Mutating a minibinder against UPF0178 protein CTC_02403

The target is UPF0178 protein CTC_02403 from Clostridium tetani.

Target sequence: MRILVDADACPGKHMIEKAASENNVEVIMYCDINHRLESSYSEIKYVESGFQSVDMVIVNEVKKGDIVISQDYGLAALVLGKGAYAINPKGYIYDNDNIDRLLFERHMSGKIRRSGGKTFNPRKRMEEDDKRLYENLIFLIGKAKK

Starting binder sequence: HDDDLSDDDKERRQERFNLLLNLAQEVVAEAFANGVTDEDEIIQEFVRRGLEEAAGMMSPSVVLRYIRRALYYVQLLLDDARYRLAHQ

All structures and binding outcomes here are computed predictions, not laboratory measurements.

Round 1. Problem: Would the binder mutation L76S be expected to help or hurt the interaction? Solution: Hurt, and badly. In the starting design, the first parent, L76 on helix 3 rests against target D55 and M56. With serine, the binder cannot be placed reliably on the target, which suggests that leucine's nonpolar bulk anchors it. The parent stays.

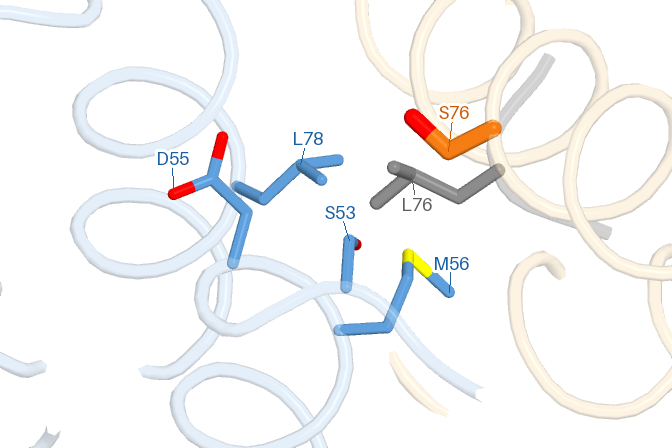
L76S beside target D55, M56 and L78, with the old side chain gray, the new one orange and target residues blue. These views use one predicted model apiece and draw its polar contacts as dashes; a bond that most other predictions lack is treated as absent in the text.

Round 2. Problem: Is Q14Y predicted to be a gain-of-affinity mutation? Solution: No, predicted affinity is essentially unchanged. On helix 1, tyrosine lies against target K64, K82 and G83, as glutamine does. The ring finds no new partner, and an added contact between binder N18 and target K82 brings no evident benefit. The parent stays.

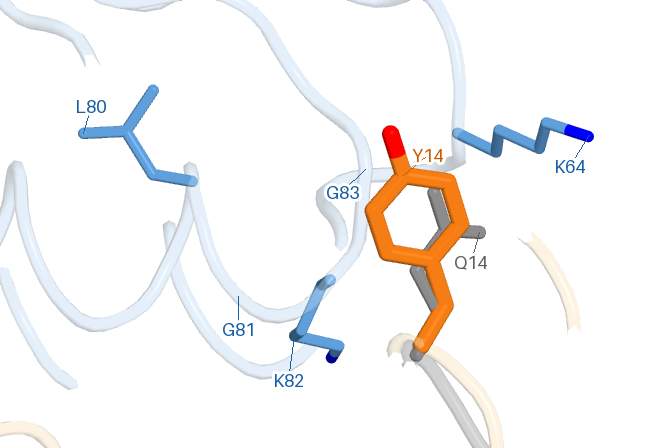
Q14Y beside target K64, K82 and G83.

Round 3. Problem: Is the R84L variant predicted to be the better binder here? Solution: Yes, predicted better. Arginine, late in helix 3, has no stable partner, whereas leucine meets target F51, probably because a nonpolar side chain suits that aromatic ring. Binder D80 also gains contact with target F51 and Q52, hydrogen bonding to the latter's backbone. This variant becomes the parent.

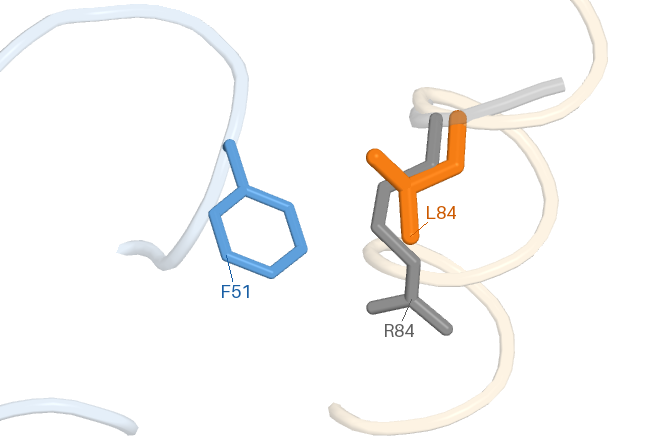
R84L beside target F51.

Round 4. Problem: Rate L19F+R68F+D80Q for its predicted effect on binding. Solution: Beneficial, most likely. On helix 3, R68 only grazes target L103, while F68 lies against D100, L103 and F104. Binder Q80 keeps target F51 and trades Q52 for M56. Position 19 on helix 1 makes no lasting contact either way, and binder Y72 loses its hydrogen bond to target D72. Extra nonpolar contact may explain the gain, but no single mutation can be credited. All three enter the parent.

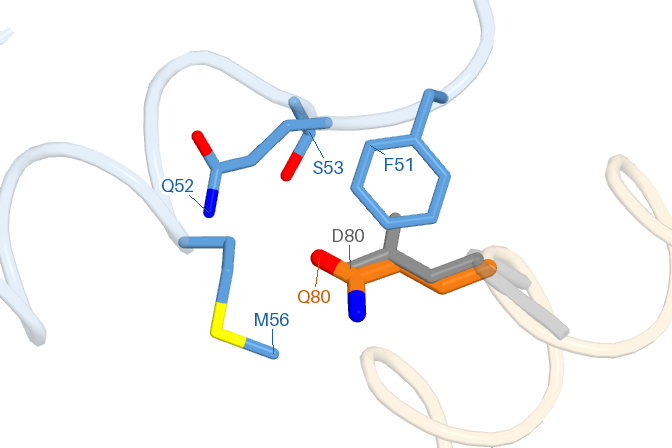
D80Q beside target F51, Q52 and M56.

Round 5. Problem: Should we expect the L77A variant to bind worse than the parent? Solution: Yes, it is predicted to be worse. L77 on helix 3 covers target M56, which alanine hardly reaches, and binder Q80 loses M56 too. New hydrogen bonds to target K64 and D72 apparently cannot make up for uncovering the methionine. The parent stays.

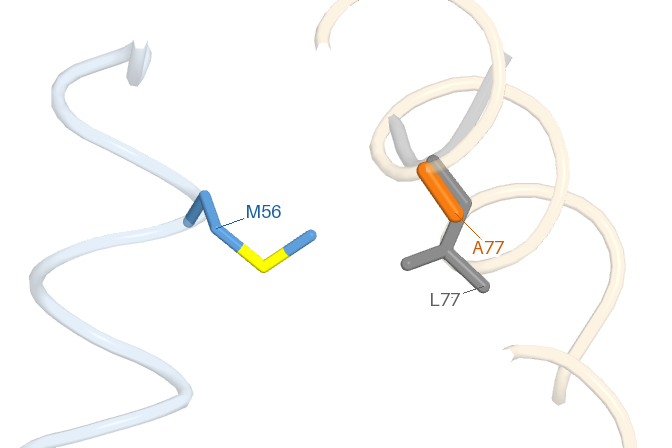
L77A beside target M56.

Round 6. Problem: Would Q80E help or hurt the modelled interaction? Solution: Neither, really. Glutamate keeps target F51 and exchanges contact with M56 for a hydrogen bond to Q52. Binder Y72 regains its bond to target D72, while binder F68 loses target D100. These changes seem to cancel, and the parent stays.

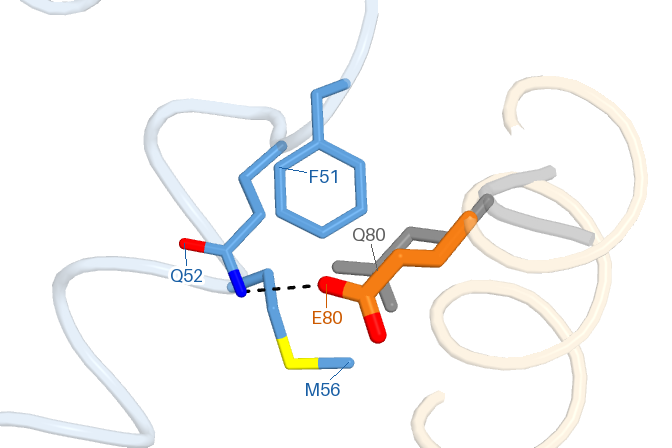
Q80E beside target F51, Q52 and M56.

Round 7. Problem: Does D2E+Q14I+L71I bring a predicted gain in affinity? Solution: No, computed affinity is about the same. In the binder's opening loop, E2 hydrogen bonds to target N96 just as D2 does. I14 keeps glutamine's contacts with target K64, K82 and G83, and position 71 on helix 3 engages nothing consistently. Each position keeps its role, with small shifts elsewhere. The parent stays.

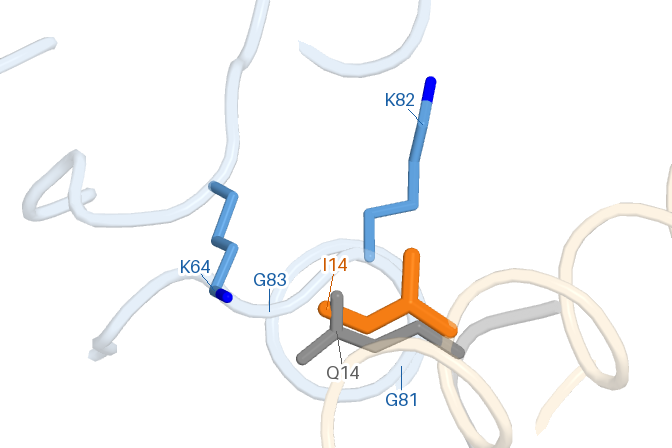
Q14I beside target K64, K82 and G83.

Round 8. Problem: Is the F68M variant predicted to bind better than the parent? Solution: No, predicted comparable. Methionine gives up the ring's contacts with target D100 and F104 and only brushes L103. Binder Q80 loses target F51, while binder Y72 regains its bond to target D72. The lost contacts would suggest a penalty, so they do not explain this result. The parent stays.

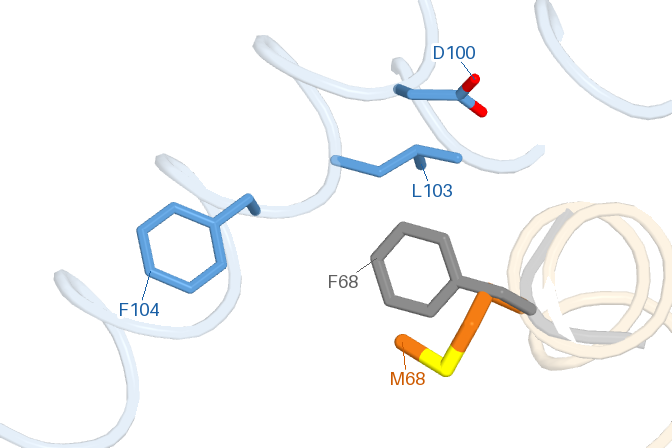
F68M beside target D100, L103 and F104.

Round 9. Problem: Rate Y73I+L76M+L84H as a change to predicted binding. Solution: Very harmful, most likely. Along the parent's helix 3, Y73 covers target M56, V59 and L78, L76 meets target D55 and M56, and L84 meets target F51. The variant has no dependable bound arrangement. Reshaping so much nonpolar surface probably spoils the fit, though the blame cannot be divided. The parent stays.

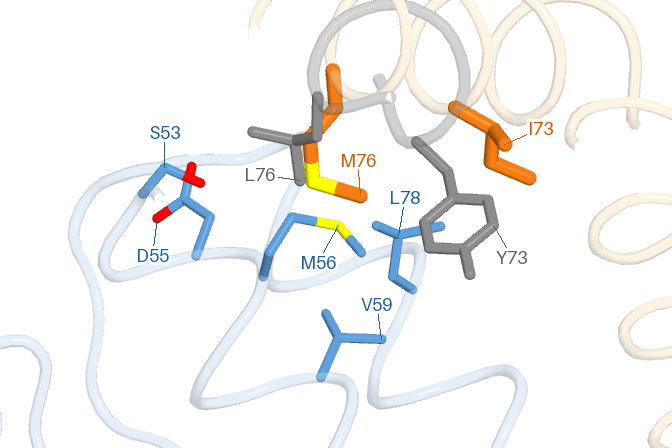
Y73I+L76M beside target D55, M56, V59 and L78.

Round 10. Problem: In choosing designs to keep, should we expect H1N+L77A+Q80R to bind worse than the parent? Solution: Yes, far worse in the prediction. At the binder's tip, N1 loses histidine's hydrogen bond to target D97. A77 scarcely reaches target M56, and R80 skims target F51 and Q52 where Q80 sits against F51 and M56. Binder L21 and R69 also lose contacts. The drop exceeds that of L77A alone, suggesting that H1N, Q80R or both add harm. The parent stays.

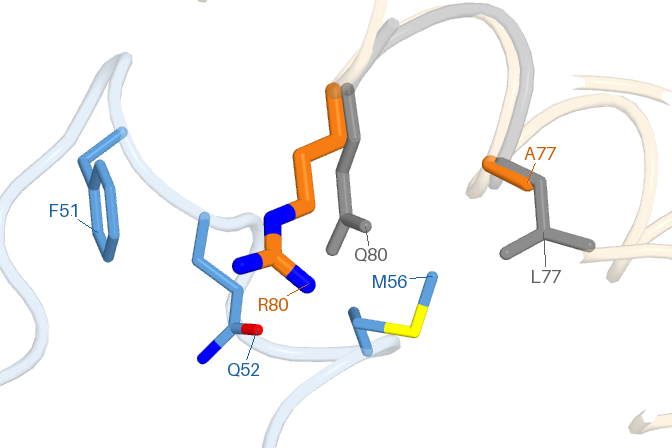
L77A+Q80R beside target F51, Q52 and M56.

Round 11. Problem: Would H1R+F17H+F68H be expected to help or hurt binding? Solution: Hurt. R1 turns the hydrogen bond with target D97 into a salt bridge, and H17 on helix 1 keeps target L78 and G81 while adding a bond to the L78 backbone. However, H68 retains only target L103, binder L21 leaves target K82, and binder R69 loses target I99 and the N96 backbone. The polar gains apparently fail to repay these losses. The parent stays.

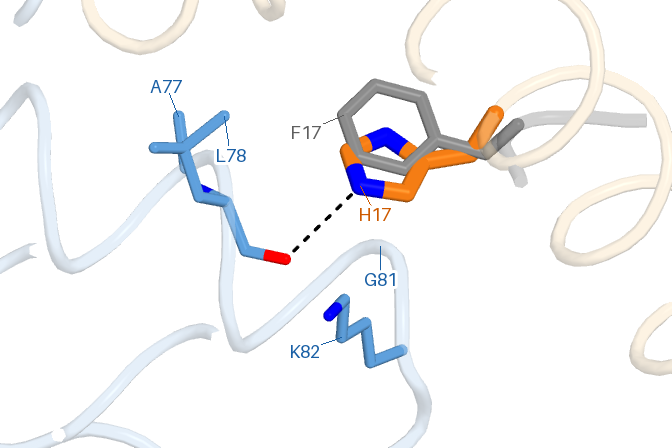
F17H beside target L78, G81 and K82.

Round 12. Problem: Is D8E+Q14I+Q44D predicted to raise affinity? Solution: Yes, predicted affinity improves slightly. I14 touches target K64, K82 and G83 as glutamine does, and positions 8 (helix 1) and 44 (helix 2) have no regular target partner before or after. Binder Y72 recovers its bond to target D72, but that also happens in variants that fare worse, so the cause is unclear. All three mutations enter the parent.

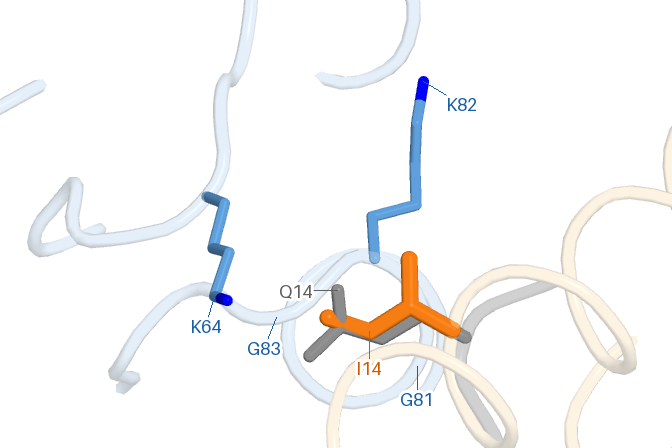
Q14I beside target K64, G81, K82 and G83.

Round 13. Problem: Is the Y83W variant predicted to be the better binder? Solution: No, predicted comparable. Near the end of helix 3, either ring lies against target G50 and F51, and the larger tryptophan reaches nothing new. The parent stays.

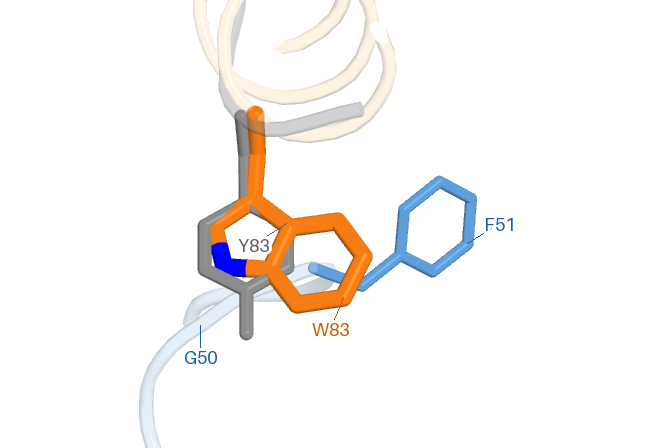
Y83W beside target G50 and F51.

Round 14. Problem: Rate F17H+A70M+Y72H for its modelled effect on binding. Solution: Slightly harmful, most likely. H17 again bonds to the backbone of target L78, and M70 on helix 3 leans on that leucine, which alanine only brushes. H72 preserves tyrosine's hydrogen bonds to target D55 and D72 but fits closely against only G74, losing L75. Binder L21, F68 and R69 also shed contacts, which may outweigh a salt bridge gained between binder R65 and target D100. The parent stays.

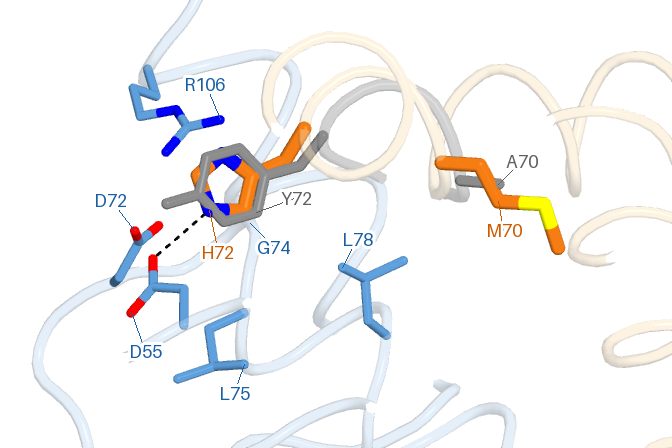
A70M+Y72H beside target D55, D72, G74 and L78.

Round 15. Problem: Should the R65V+F68I+Y72R variant be expected to bind worse than the parent? Solution: Yes, predicted worse. Position 65 on helix 3 grazes target D100 either way, and I68 keeps only a faint touch on target L103. R72 forms salt bridges with target D55 and D72, but loses L75 and brings its positive charge near target R106. Repulsion and poorer packing, including losses at binder R69 and Q80, may both contribute. The parent stays.

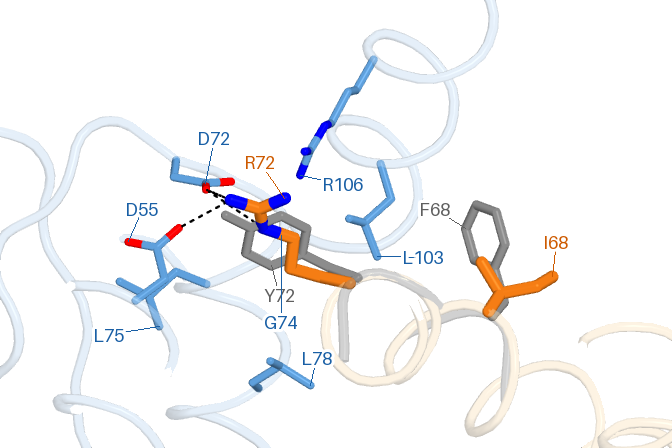
F68I+Y72R beside target D55, D72, L103 and R106.

Round 16. Problem: Would K10W help or hurt the predicted interaction? Solution: Neither, really. K10 on helix 1 has no settled partner, and tryptophan merely skims target N96, while binder D3 nestles against target K143. Position 10 seems too peripheral for the added bulk to matter. The parent stays.

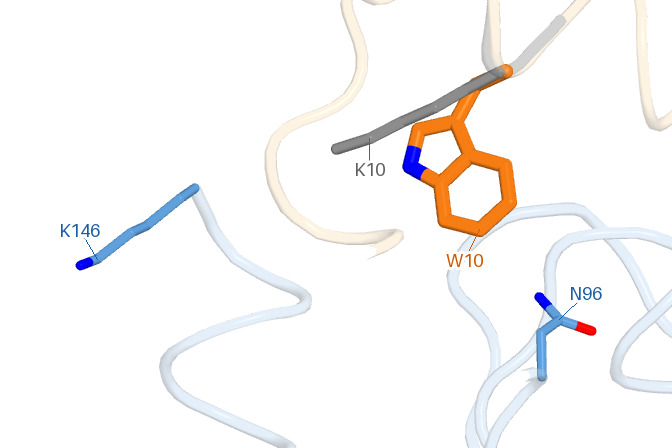
K10W beside target N96 and K146.

Round 17. Problem: Is Y72G+L76W+L84Y a predicted gain-of-affinity change? Solution: No, it sharply reduces predicted affinity. Glycine removes the hydrogen bonds from binder Y72 to target D55 and D72, along with the ring's packing. W76 keeps target D55 and M56 and spreads onto V59, L75 and L78, while Y84 still meets target F51. Binder D2, L21 and F68 lose contacts. Removing Y72 is a plausible cause, though the bulky tryptophan could also disturb the fit. The parent stays.

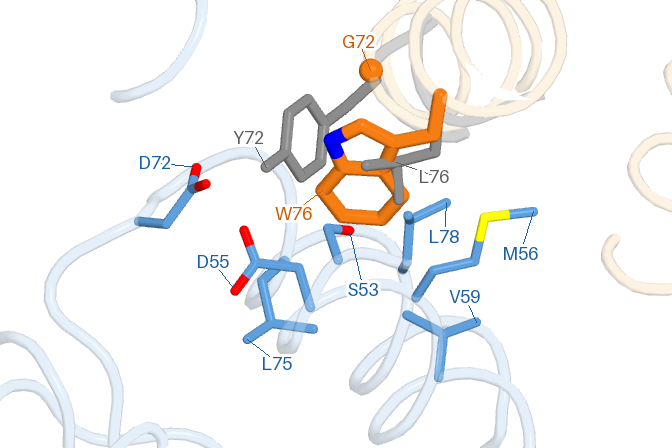
Y72G+L76W beside target D55, M56, D72, L75 and L78.

Round 18. Problem: Is the D2L+F68Y+Y73E variant predicted to be the better binder here? Solution: No, predicted worse. L2 touches target N96 without aspartate's hydrogen bond. Y68 bonds to the backbone of target L103 and F104 but rests only against L103. E73 keeps target L78 and loses M56 and V59, and binder Y72 loses its bond to target D72. Placing a charge on that nonpolar patch is probably costly, although E73 is not tested alone. The parent stays.

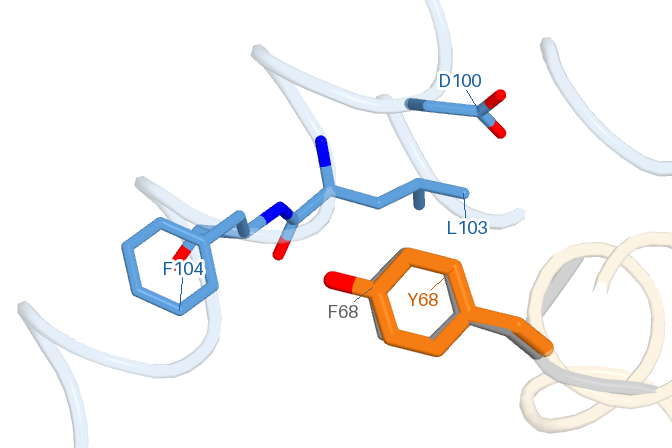
F68Y beside target D100, L103 and F104.

The best design overall is the parent from round 12, which carries D8E+Q14I+L19F+Q44D+R68F+D80Q+R84L. It is predicted to bind far better than the starting design, and its interface is modelled with confidence.

Final binder sequence: HDDDLSDEDKERRIERFNFLLNLAQEVVAEAFANGVTDEDEIIDEFVRRGLEEAAGMMSPSVVLRYIFRALYYVQLLLDQARYLLAHQ

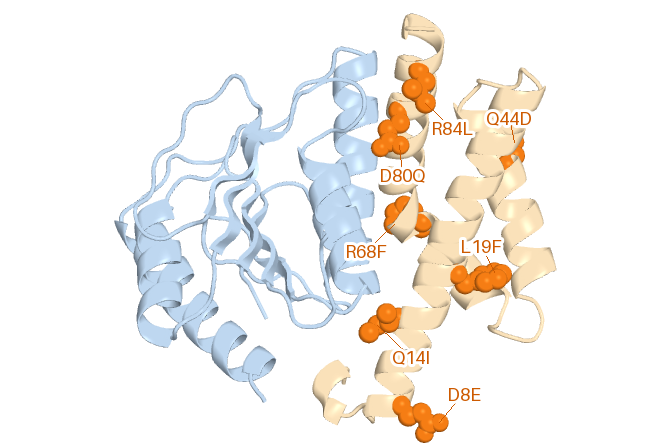
The whole final complex, with the target pale blue, the binder pale orange and side chains that differ from the start as orange spheres.

For this target, the predictions favor a nonpolar face on binder helix 3 covering target F51, M56, V59 and L78. Leucines at binder positions 76, 77 and 84 have the clearest support, each from a single mutation. Grouped mutations also point to keeping binder Y73 on that patch, and binder Y72, which combines ring packing with hydrogen bonds to target D55 and D72. Around this core, binder F17 and L21 cover target L78, G81 and K82, while binder D2, D3, E11 and R69 supply polar links to target N96, K143, K64 and D100, though none is tested alone.

The predictions allow more freedom at other binder positions: phenylalanine or methionine at 68, glutamine or glutamate at 80, tyrosine or tryptophan at 83, and glutamine, tyrosine or isoleucine at 14. They disfavor shrinking L76 or L77, and every combination that replaces Y72 or Y73 fares worse. They also argue against giving up close packing across the interface for extra hydrogen bonds or salt bridges.